Client: What is the target, and where does the binder sit? The target sequence is MANEEYIVTGYIYKVRNIYSLVLGRYRNGRLLYKGHITLGVSAGVIKTLVPTGRNPFSILPKGNENAIWVAHQVCTVEYIPNTKGAMRQPVFKGMRLDVYPEEVEE
The binder is a nanobody, and its starting sequence is EVQLVESGGGLVQAGESLRLSCAASGSIISDGIAGWYRQPPGKQREGVAAIFSDDTANYAESVKGRFAISKANAKNTVYLQMNSLRPEDTAVYYCKVVTPKKNYWGQGTQVTVSS

Modelled complex:
Amino acid sequence: MANEEYIVTGYIYKVRNIYSLVLGRYRNGRLLYKGHITLGVSAGVIKTLVPTGRNPFSILPKGNENAIWVAHQVCTVEYIPNTKGAMRQPVFKGMRLDVYPEEVEE
Amino acid sequence: EVQLVESGGGLVQAGESLRLSCAASGSIISDGIAGWYRQPPGKQREGVAAIFSDDTANYAESVKGRFAISKANAKNTVYLQMNSLRPEDTAVYYCKVVTPKKNYWGQGTQVTVSS
């Protein structure tokens, strides 16, 4: 199992009381889209997020047309890494209020 | 197609209050996430407040303690009470309602706060 930090950039309201977080990480000062995470995300976490109304990615990533963009924060994700480094079975493990989003790099 | 219409904007002096209303033409407020956004002149649109289906609310730091979001599900309306207004609150204010199917935006109402 890997435990890694990701930037929370927004969320998507999937169905009643079920939300996905929209993840990112920096590479050389550029914010890269790193997919969604749903498992372990509570409505309580969503209610702490402050909406901005601004897409932070240079190109809107596919599947995020209805995302609610938020002030960036950091979370921890637990997952099974595949041979290409992608996340398998990601689980949200909590917010990291002690980590600045600018510090979260590939 | 459900529409959102904002009202209650206007010109006021610093320190005064305004109440904005956002009326939905259909029943989307009770189960949606309703919110207010604003676009100050020459600046990007920013979030102001949101209210969830269970009436839990959150606020941008710059408006905490001054603004209050509320809703009346029976009237399909969400409100923003804006107290102790400051010149920097000058903006076009937009209502937004988020549902699993789609997001709805109003056309906006102008709020101008003179010093």

Consultant: The target is an ATP-dependent DNA ligase from Robinsoniella, possibly one domain of it; such enzymes seal breaks in DNA strands. Every structure and every outcome here is a computed prediction, and nothing has been measured. Residues are numbered sequentially along each chain, not by an antibody scheme.

The site on the target combines strand residues (Tyr11, Tyr13, Lys14, Val15, Tyr19), a helix edge (Ile46, Lys47) and loops (Arg16, Leu49, Pro51 to Arg54, Asn66 to Ile68). It is greasy and aromatic in places, with several positive charges. In the starting model, the binder's CDR1 lies near Tyr13 and Arg16, CDR2 near Lys47, CDR3 near Tyr13 and Asn66, and its framework near Pro51 to Arg54.

Client: Start with CDR3. Pro100 rests against the target's Tyr13, Lys14 and Val15. Is Pro100→Tyr tolerated without loss of affinity?

Consultant: No, some affinity is predicted to be lost, so the starting design remains the running best. Tyr100 keeps only Val15, and the binder's Tyr37 loses Pro51. The bulkier side chain probably fits this spot less well.

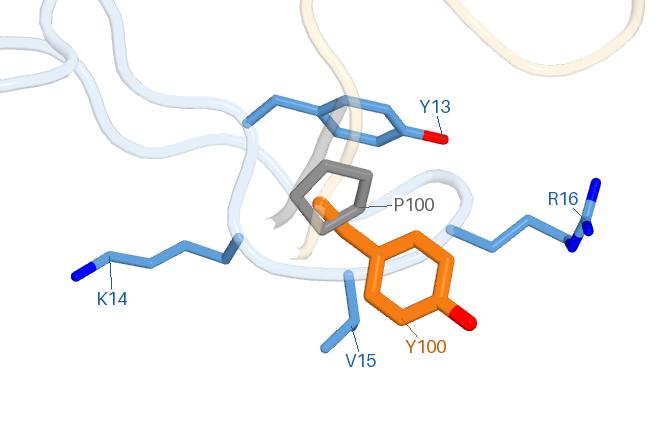
Pro100→Tyr in close-up, old side chain gray and new one orange, with the target's Tyr13, Lys14, Val15 and Arg16 in blue. Each close-up shows one of several predicted models, with close polar atoms joined by dashes; the text goes by what most predictions agree on, which may be fewer bonds.

Client: In CDR2, Ser53 only grazes the target's Arg16. In which direction does Ser53→Arg shift affinity?

Consultant: Downward; the predicted affinity drops, and the mutation is not kept. Arg53 places a positive charge close to Arg16, also positive, so repulsion is the likely reason.

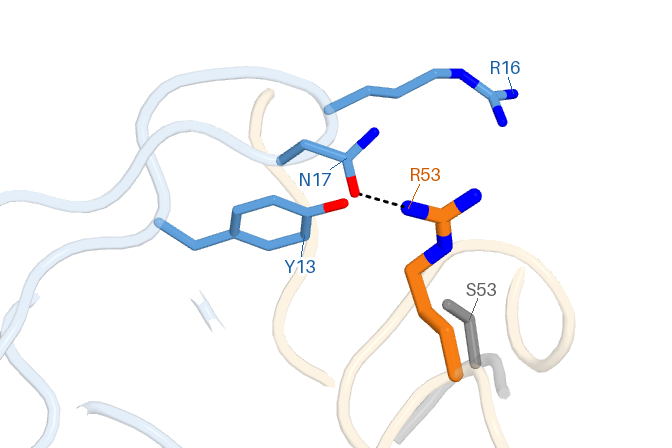
Ser53→Arg, shown with the target's Tyr13, Arg16 and Asn17.

Client: The next candidate pairs Ser53→Thr with Thr99→Asp in CDR3. Ser53 grazes Arg16, and Thr99 grazes Tyr13. I'm tempted to drop the pair from the panel. Would that mean missing a better binder?

Consultant: No, it is predicted to bind about the same, and the running best is unchanged. Thr53 and Asp99 each make only slight contact with Tyr13. The binder's Asn103 gains a hydrogen bond to the backbone of Glu65, with no visible benefit. Both positions probably sit at the margin of the interface, though two mutations could also offset each other.

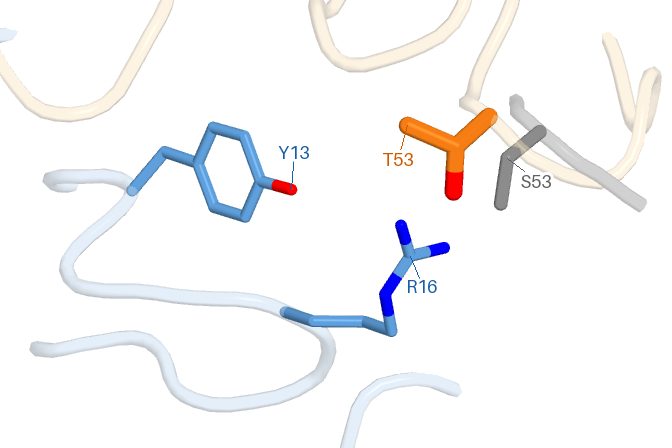
Ser53→Thr, shown with the target's Tyr13 and Arg16.

Client: Phe52 in CDR2 lies against the target's Ile46 and Lys47. Is Phe52→Gln tolerated?

Consultant: No, a large loss of affinity is predicted, and Phe52 stays. The model cannot place the variant reliably, so there are no new contacts to read. Gln is polar and lacks the aromatic ring, which likely makes it a poor partner for Ile46.

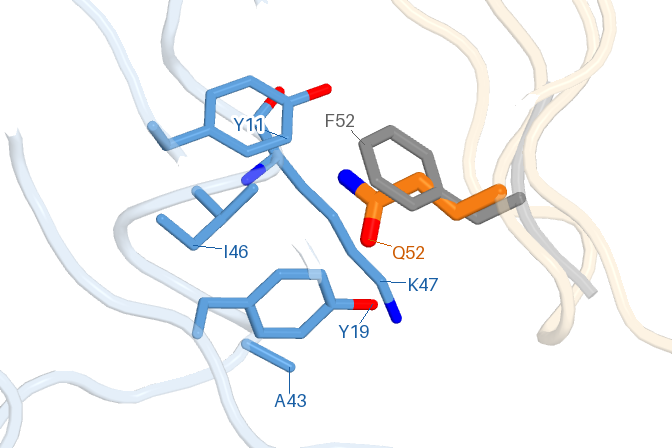
Phe52→Gln, laid onto the earlier design's pose, with the target's Tyr11, Tyr19, Ala43, Ile46 and Lys47.

Client: Back in CDR3, Asn103 touches the target's Asn66, and its side chain hydrogen-bonds to that residue's backbone. Predict the direction for Asn103→Ala.

Consultant: Upward; affinity is predicted to improve, and Ala103 is carried forward in the running best. The side-chain bond goes, but Ala103 makes a hydrogen bond to Asn66 through its own backbone. The binder's Ile33 also gains contact with Ile68. A smaller residue may simply suit this spot better.

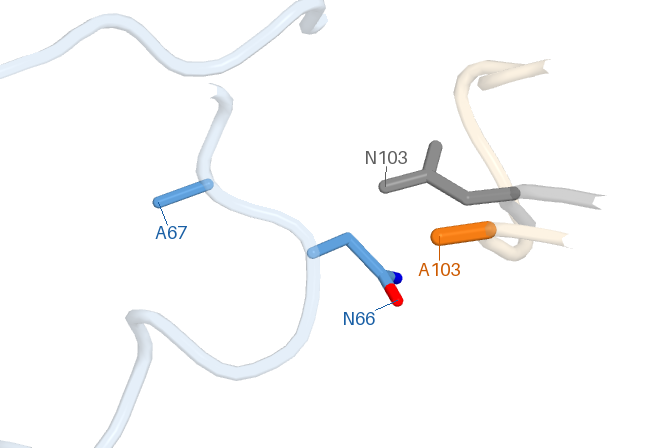
Asn103→Ala, shown with the target's Asn66 and Ala67.

Client: Asp54 in CDR2 forms a salt bridge with the target's Lys47. If I drop Asp54→Lys from the panel, do I miss a better binder?

Consultant: No, drop it; binding is predicted to decline sharply. The running best keeps Asp54. The variant has no dependable modelled pose, but the chemistry suggests a reason: an attractive pair of charges becomes two positive ones.

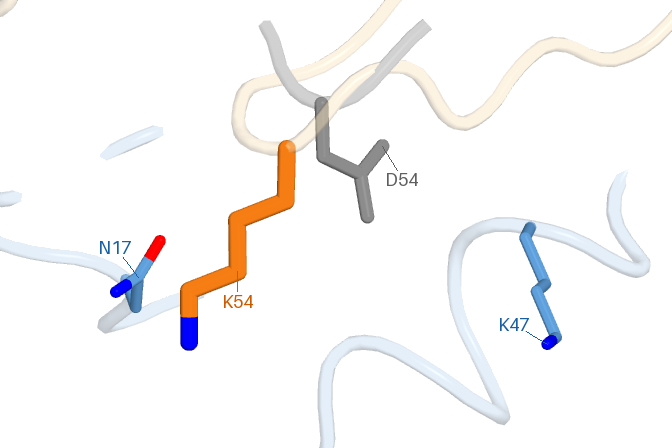
Asp54→Lys, shown with the target's Asn17 and Lys47.

Client: In CDR1, Asp31 makes a backbone hydrogen bond to Tyr13 and a salt bridge with Arg16. Is Asp31→Gly tolerated?

Consultant: Yes, with predicted affinity about unchanged, so the running best keeps Asp31. Gly31 retains the backbone bond to Tyr13 and gives up the salt bridge. That charge pair therefore probably contributes little.

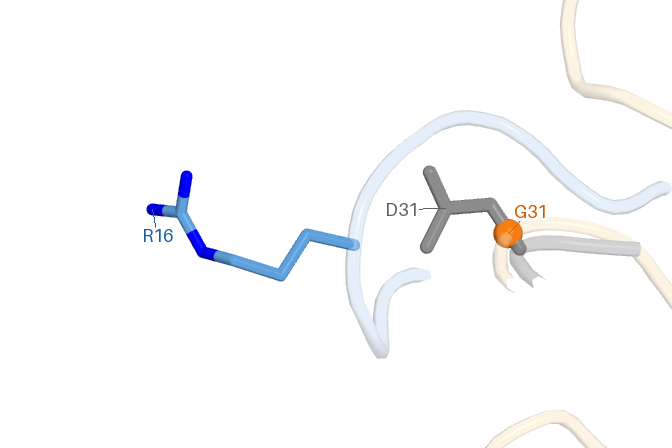
Asp31→Gly, shown with the target's Arg16.

Client: Now a pair: Ile33→Leu in CDR1 with Thr99→Ile in CDR3. Ile33 nestles among Tyr11, Tyr13, Tyr19 and Ile68, while Thr99 grazes Tyr13. Which way does affinity go?

Consultant: Downward, and by a large predicted margin; neither mutation is kept. Neither new residue can be placed with confidence, so the contacts don't explain the drop. Nor can the loss be assigned to one of the two.

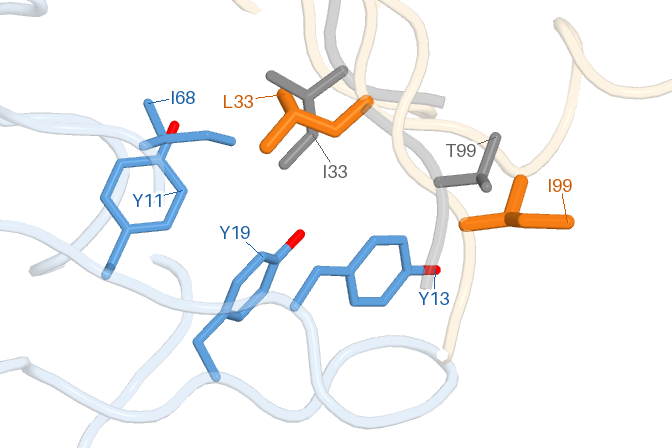
Ile33→Leu and Thr99→Ile, shown with the target's Tyr11, Tyr13, Tyr19 and Ile68.

Client: Next, Pro100→Tyr returns on the current background, joined by Lys102→Arg. Pro100 touches Tyr13, Lys14 and Val15, and Lys102 grazes Asn66. Should the pair stay on the panel?

Consultant: No, drop it; predicted binding declines, and the running best is unchanged. Yet Tyr100 now reaches Tyr13, Val15 and Arg16, and its side chain hydrogen-bonds to Arg16's backbone. Arg102 still only grazes Asn66. The contacts don't account for the decline, though it again fits a bulky residue sitting poorly at position 100.

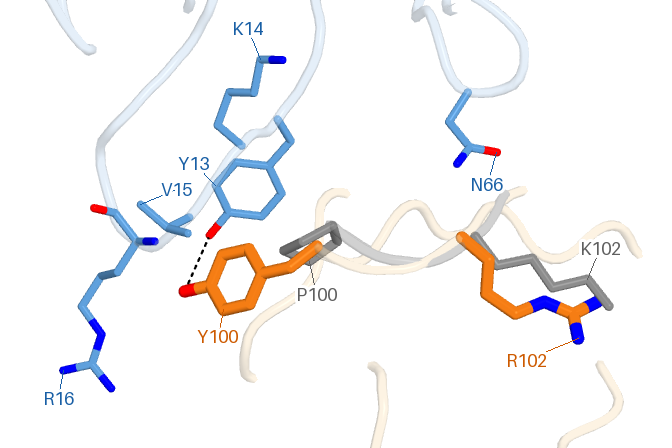
Pro100→Tyr and Lys102→Arg, shown with the target's Tyr13, Lys14, Val15, Arg16 and Asn66.

Client: Thr56 in CDR2 rests against the target's Lys47. Is Thr56→Asp tolerated?

Consultant: Yes, and predicted affinity even improves, so Asp56 joins Ala103 in the running best. Asp56 keeps the contact and adds a salt bridge with Lys47. Opposite charges probably explain the gain.

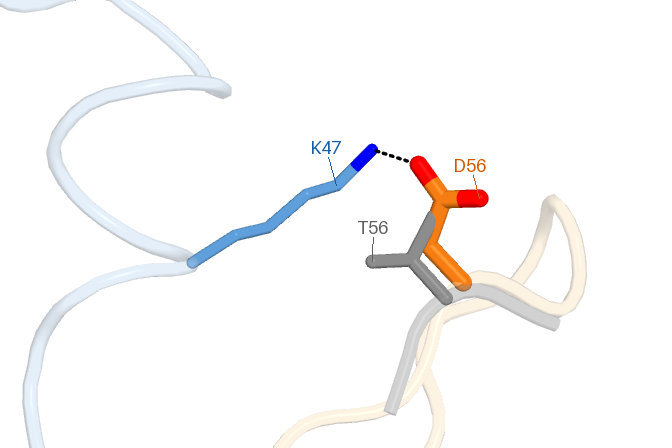
Thr56→Asp, shown with the target's Lys47.

Client: Gly32 in CDR1 has only slight contact with Tyr13. Predict the direction for Gly32→Arg.

Consultant: Downward, with a large predicted drop; Gly32 stays. Arg32 also has only slight contact with Tyr13, and the binder's Pro100 even gains a backbone hydrogen bond to Asn66. The contacts don't explain the result. A long, charged side chain may be hard to accommodate here.

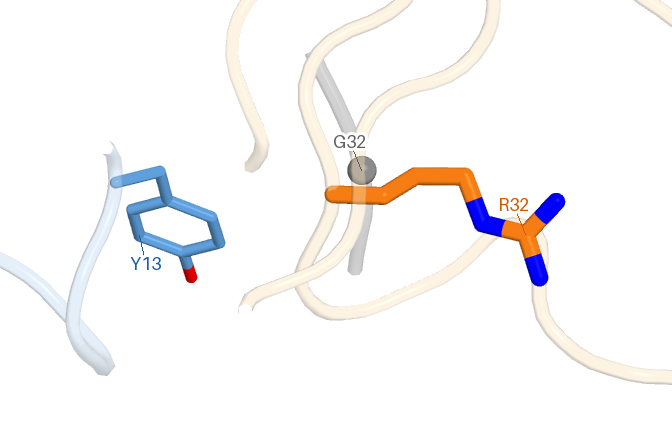
Gly32→Arg, shown with the target's Tyr13.

Client: Lys96 in CDR3 lightly touches the target's Ala67 and Ile68. Would dropping Lys96→Phe mean missing a better binder?

Consultant: No, drop it; binding is predicted to weaken, and Lys96 remains in the running best. Phe96 keeps a light touch on Ile68 but loses Ala67. So small a change in contact hardly explains the result.

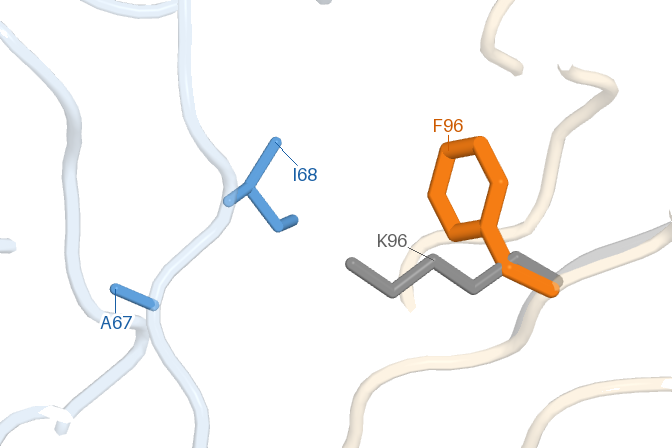
Lys96→Phe, shown with the target's Ala67 and Ile68.

Client: Another pair: Asp31→Leu and Asp54→Pro. Asp31 now makes just its backbone bond to Tyr13, and Asp54 holds the salt bridge with Lys47. Is the pair tolerated?

Consultant: No, a large loss of affinity is predicted, and both Asp residues stay. Neither replacement has a trustworthy modelled position. Pro54 cannot supply the negative charge that pairs with Lys47, a likely part of the loss, but the two effects are not separated.

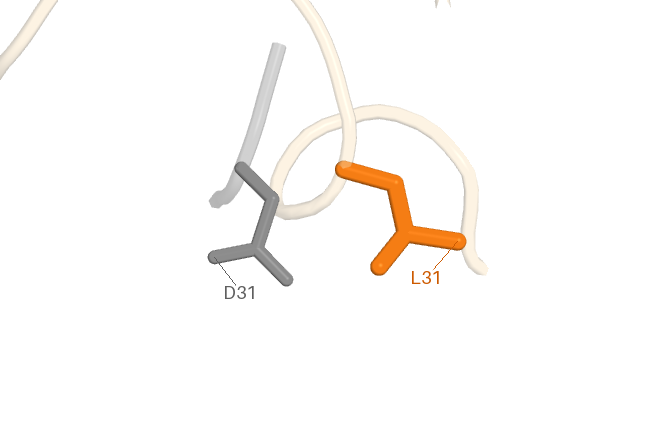
Asp31→Leu, with no target residue close enough to be drawn.

Client: Asp31→Leu again, this time with Asp56→Tyr. Asp31 has its backbone bond to Tyr13; Asp56 touches Lys47 and forms a salt bridge with it. Which direction?

Consultant: Downward; affinity is predicted to fall, and the running best stands. Leu31 only grazes Tyr13, without the hydrogen bond. Tyr56 still lies against Lys47 but carries no charge to pair with it. Either change could contribute.

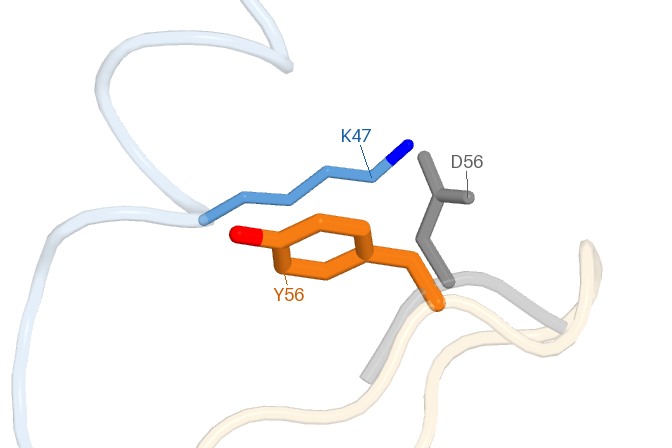
Asp56→Tyr, shown with the target's Lys47.

Client: Consider Asp56→Glu with Ala103→Ile. Asp56 has its contact and salt bridge with Lys47, and Ala103 its backbone bond to Asn66. Drop the pair?

Consultant: Yes, drop it; no better binder is missed, as predicted binding declines sharply. Glu56 retains both the contact and the salt bridge. Ile103 touches Asn66 but loses the backbone bond, and the backbone bonds from the binder's Arg45 to Arg54 and Lys101 to Asn66 vanish too. The larger Ile103 is a plausible culprit, but neither mutation is tested alone.

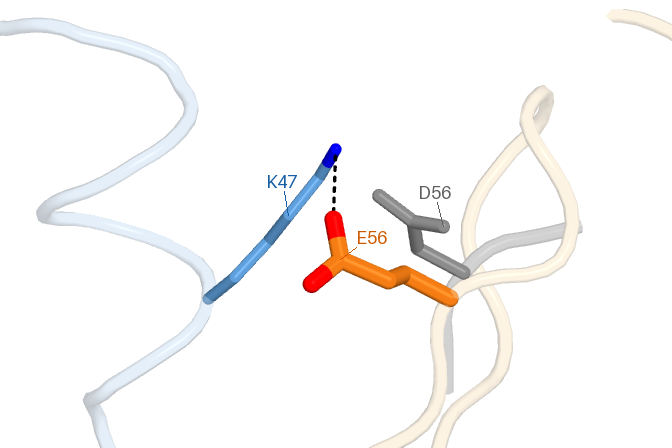
Asp56→Glu, shown with the target's Lys47.

Client: Lys101 in CDR3 makes a backbone hydrogen bond to Asn66. Is Lys101→Thr tolerated?

Consultant: Yes, with predicted affinity about unchanged; the running best keeps Lys101. Thr101 makes the same backbone bond, so the side chain probably matters little here.

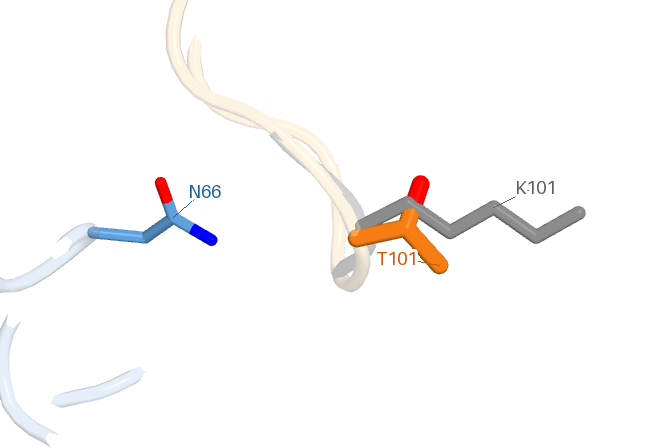
Lys101→Thr, shown with the target's Asn66.

Client: Next come Gly32→Ala in CDR1 and Ala57→Thr in CDR2. Gly32 grazes Tyr13, and Ala57 has no steady contact with the target. Predict the direction.

Consultant: Upward; affinity is predicted to improve, and both mutations enter the running best. Ala32 still grazes Tyr13, and Thr57 still has no steady contact. Elsewhere, the side chain of Lys96 gains a hydrogen bond to Ala67's backbone and Ala103 now touches Asn66, while Asn58 loses its bond to Leu49's backbone. Which mutation helps, and how, stays open.

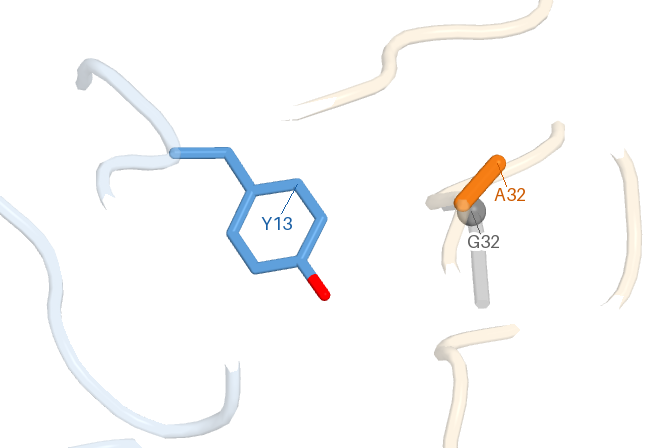
Gly32→Ala, shown with the target's Tyr13.

Client: Asp56 still pairs with Lys47. Does dropping Asp56→Ile from the panel cost a better binder?

Consultant: No, drop it; predicted binding declines, and Asp56 stays. Ile56 keeps touching Lys47 but cannot form the salt bridge, the likely reason. Asn58 regains its bond to Leu49's backbone, which evidently doesn't compensate in the prediction.

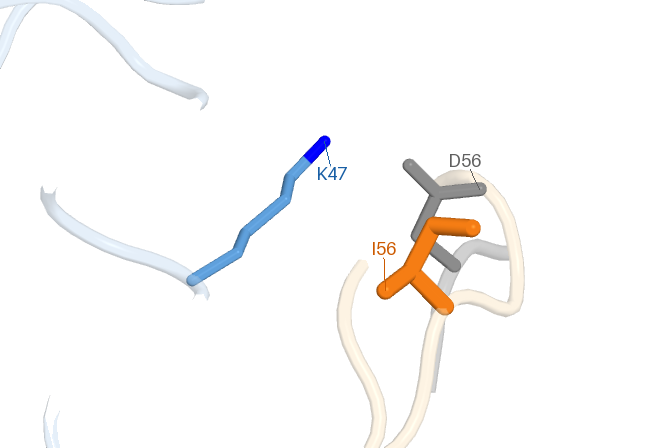
Asp56→Ile, shown with the target's Lys47.

Client: And Asp54, with its own salt bridge to Lys47: is Asp54→Thr tolerated?

Consultant: No, affinity is predicted to be lost, and Asp54 stays. Thr54 makes a hydrogen bond to Lys47, and Asn58 again bonds to Leu49's backbone. An uncharged partner is probably a weaker match for Lys47.

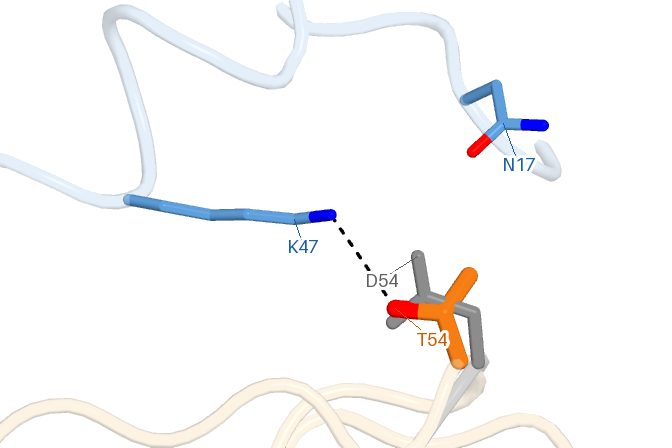
Asp54→Thr, shown with the target's Asn17 and Lys47.

Client: Which design is best overall?

Consultant: The one carrying Asn103→Ala, Thr56→Asp, Gly32→Ala and Ala57→Thr, predicted to bind far better than the start. Its sequence is EVQLVESGGGLVQAGESLRLSCAASGSIISDAIAGWYRQPPGKQREGVAAIFSDDDTNYAESVKGRFAISKANAKNTVYLQMNSLRPEDTAVYYCKVVTPKKAYWGQGTQVTVSS

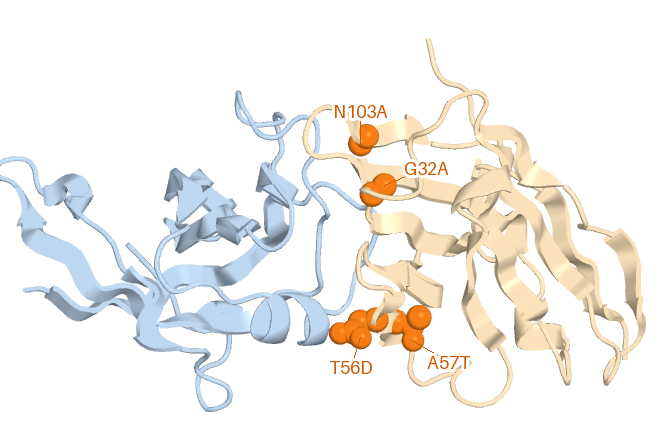
The whole complex, target pale blue and binder pale orange, with the side chains that differ from the start as orange spheres.

Client: So what does this target want from a binder?

Consultant: Above all, the predictions favor negative charge facing Lys47. Asp suits positions 54 and 56: Lys or Thr at 54 is predicted to be worse, as are Thr or Ile at 56. Glu56 keeps the salt bridge but appears only in a losing pair, so it remains unsettled.

Beside them, position 52 favors an aromatic, greasy residue: Phe against Ile46, not polar Gln. Ile33 fills the pocket of tyrosines and Ile68, although the case against Leu33 rests on one pair.

In CDR3, the predictions favor compact residues: Pro at 100, where Tyr loses twice, and Ala at 103, where it beats Asn. Ile103 is doubtful, having been tried only in a pair. Lys96 is preferred to Phe, while position 101 accepts Lys or Thr because its backbone makes the bond.

In CDR1, position 31 tolerates Gly, while Leu31 appears only in losing pairs. Avoid Arg at 32, and at 53, where it faces Arg16. The framework contacts of Tyr37, Gln44, Arg45 and Gly47 around Pro51 to Arg54 are untested, so keeping them is the cautious choice.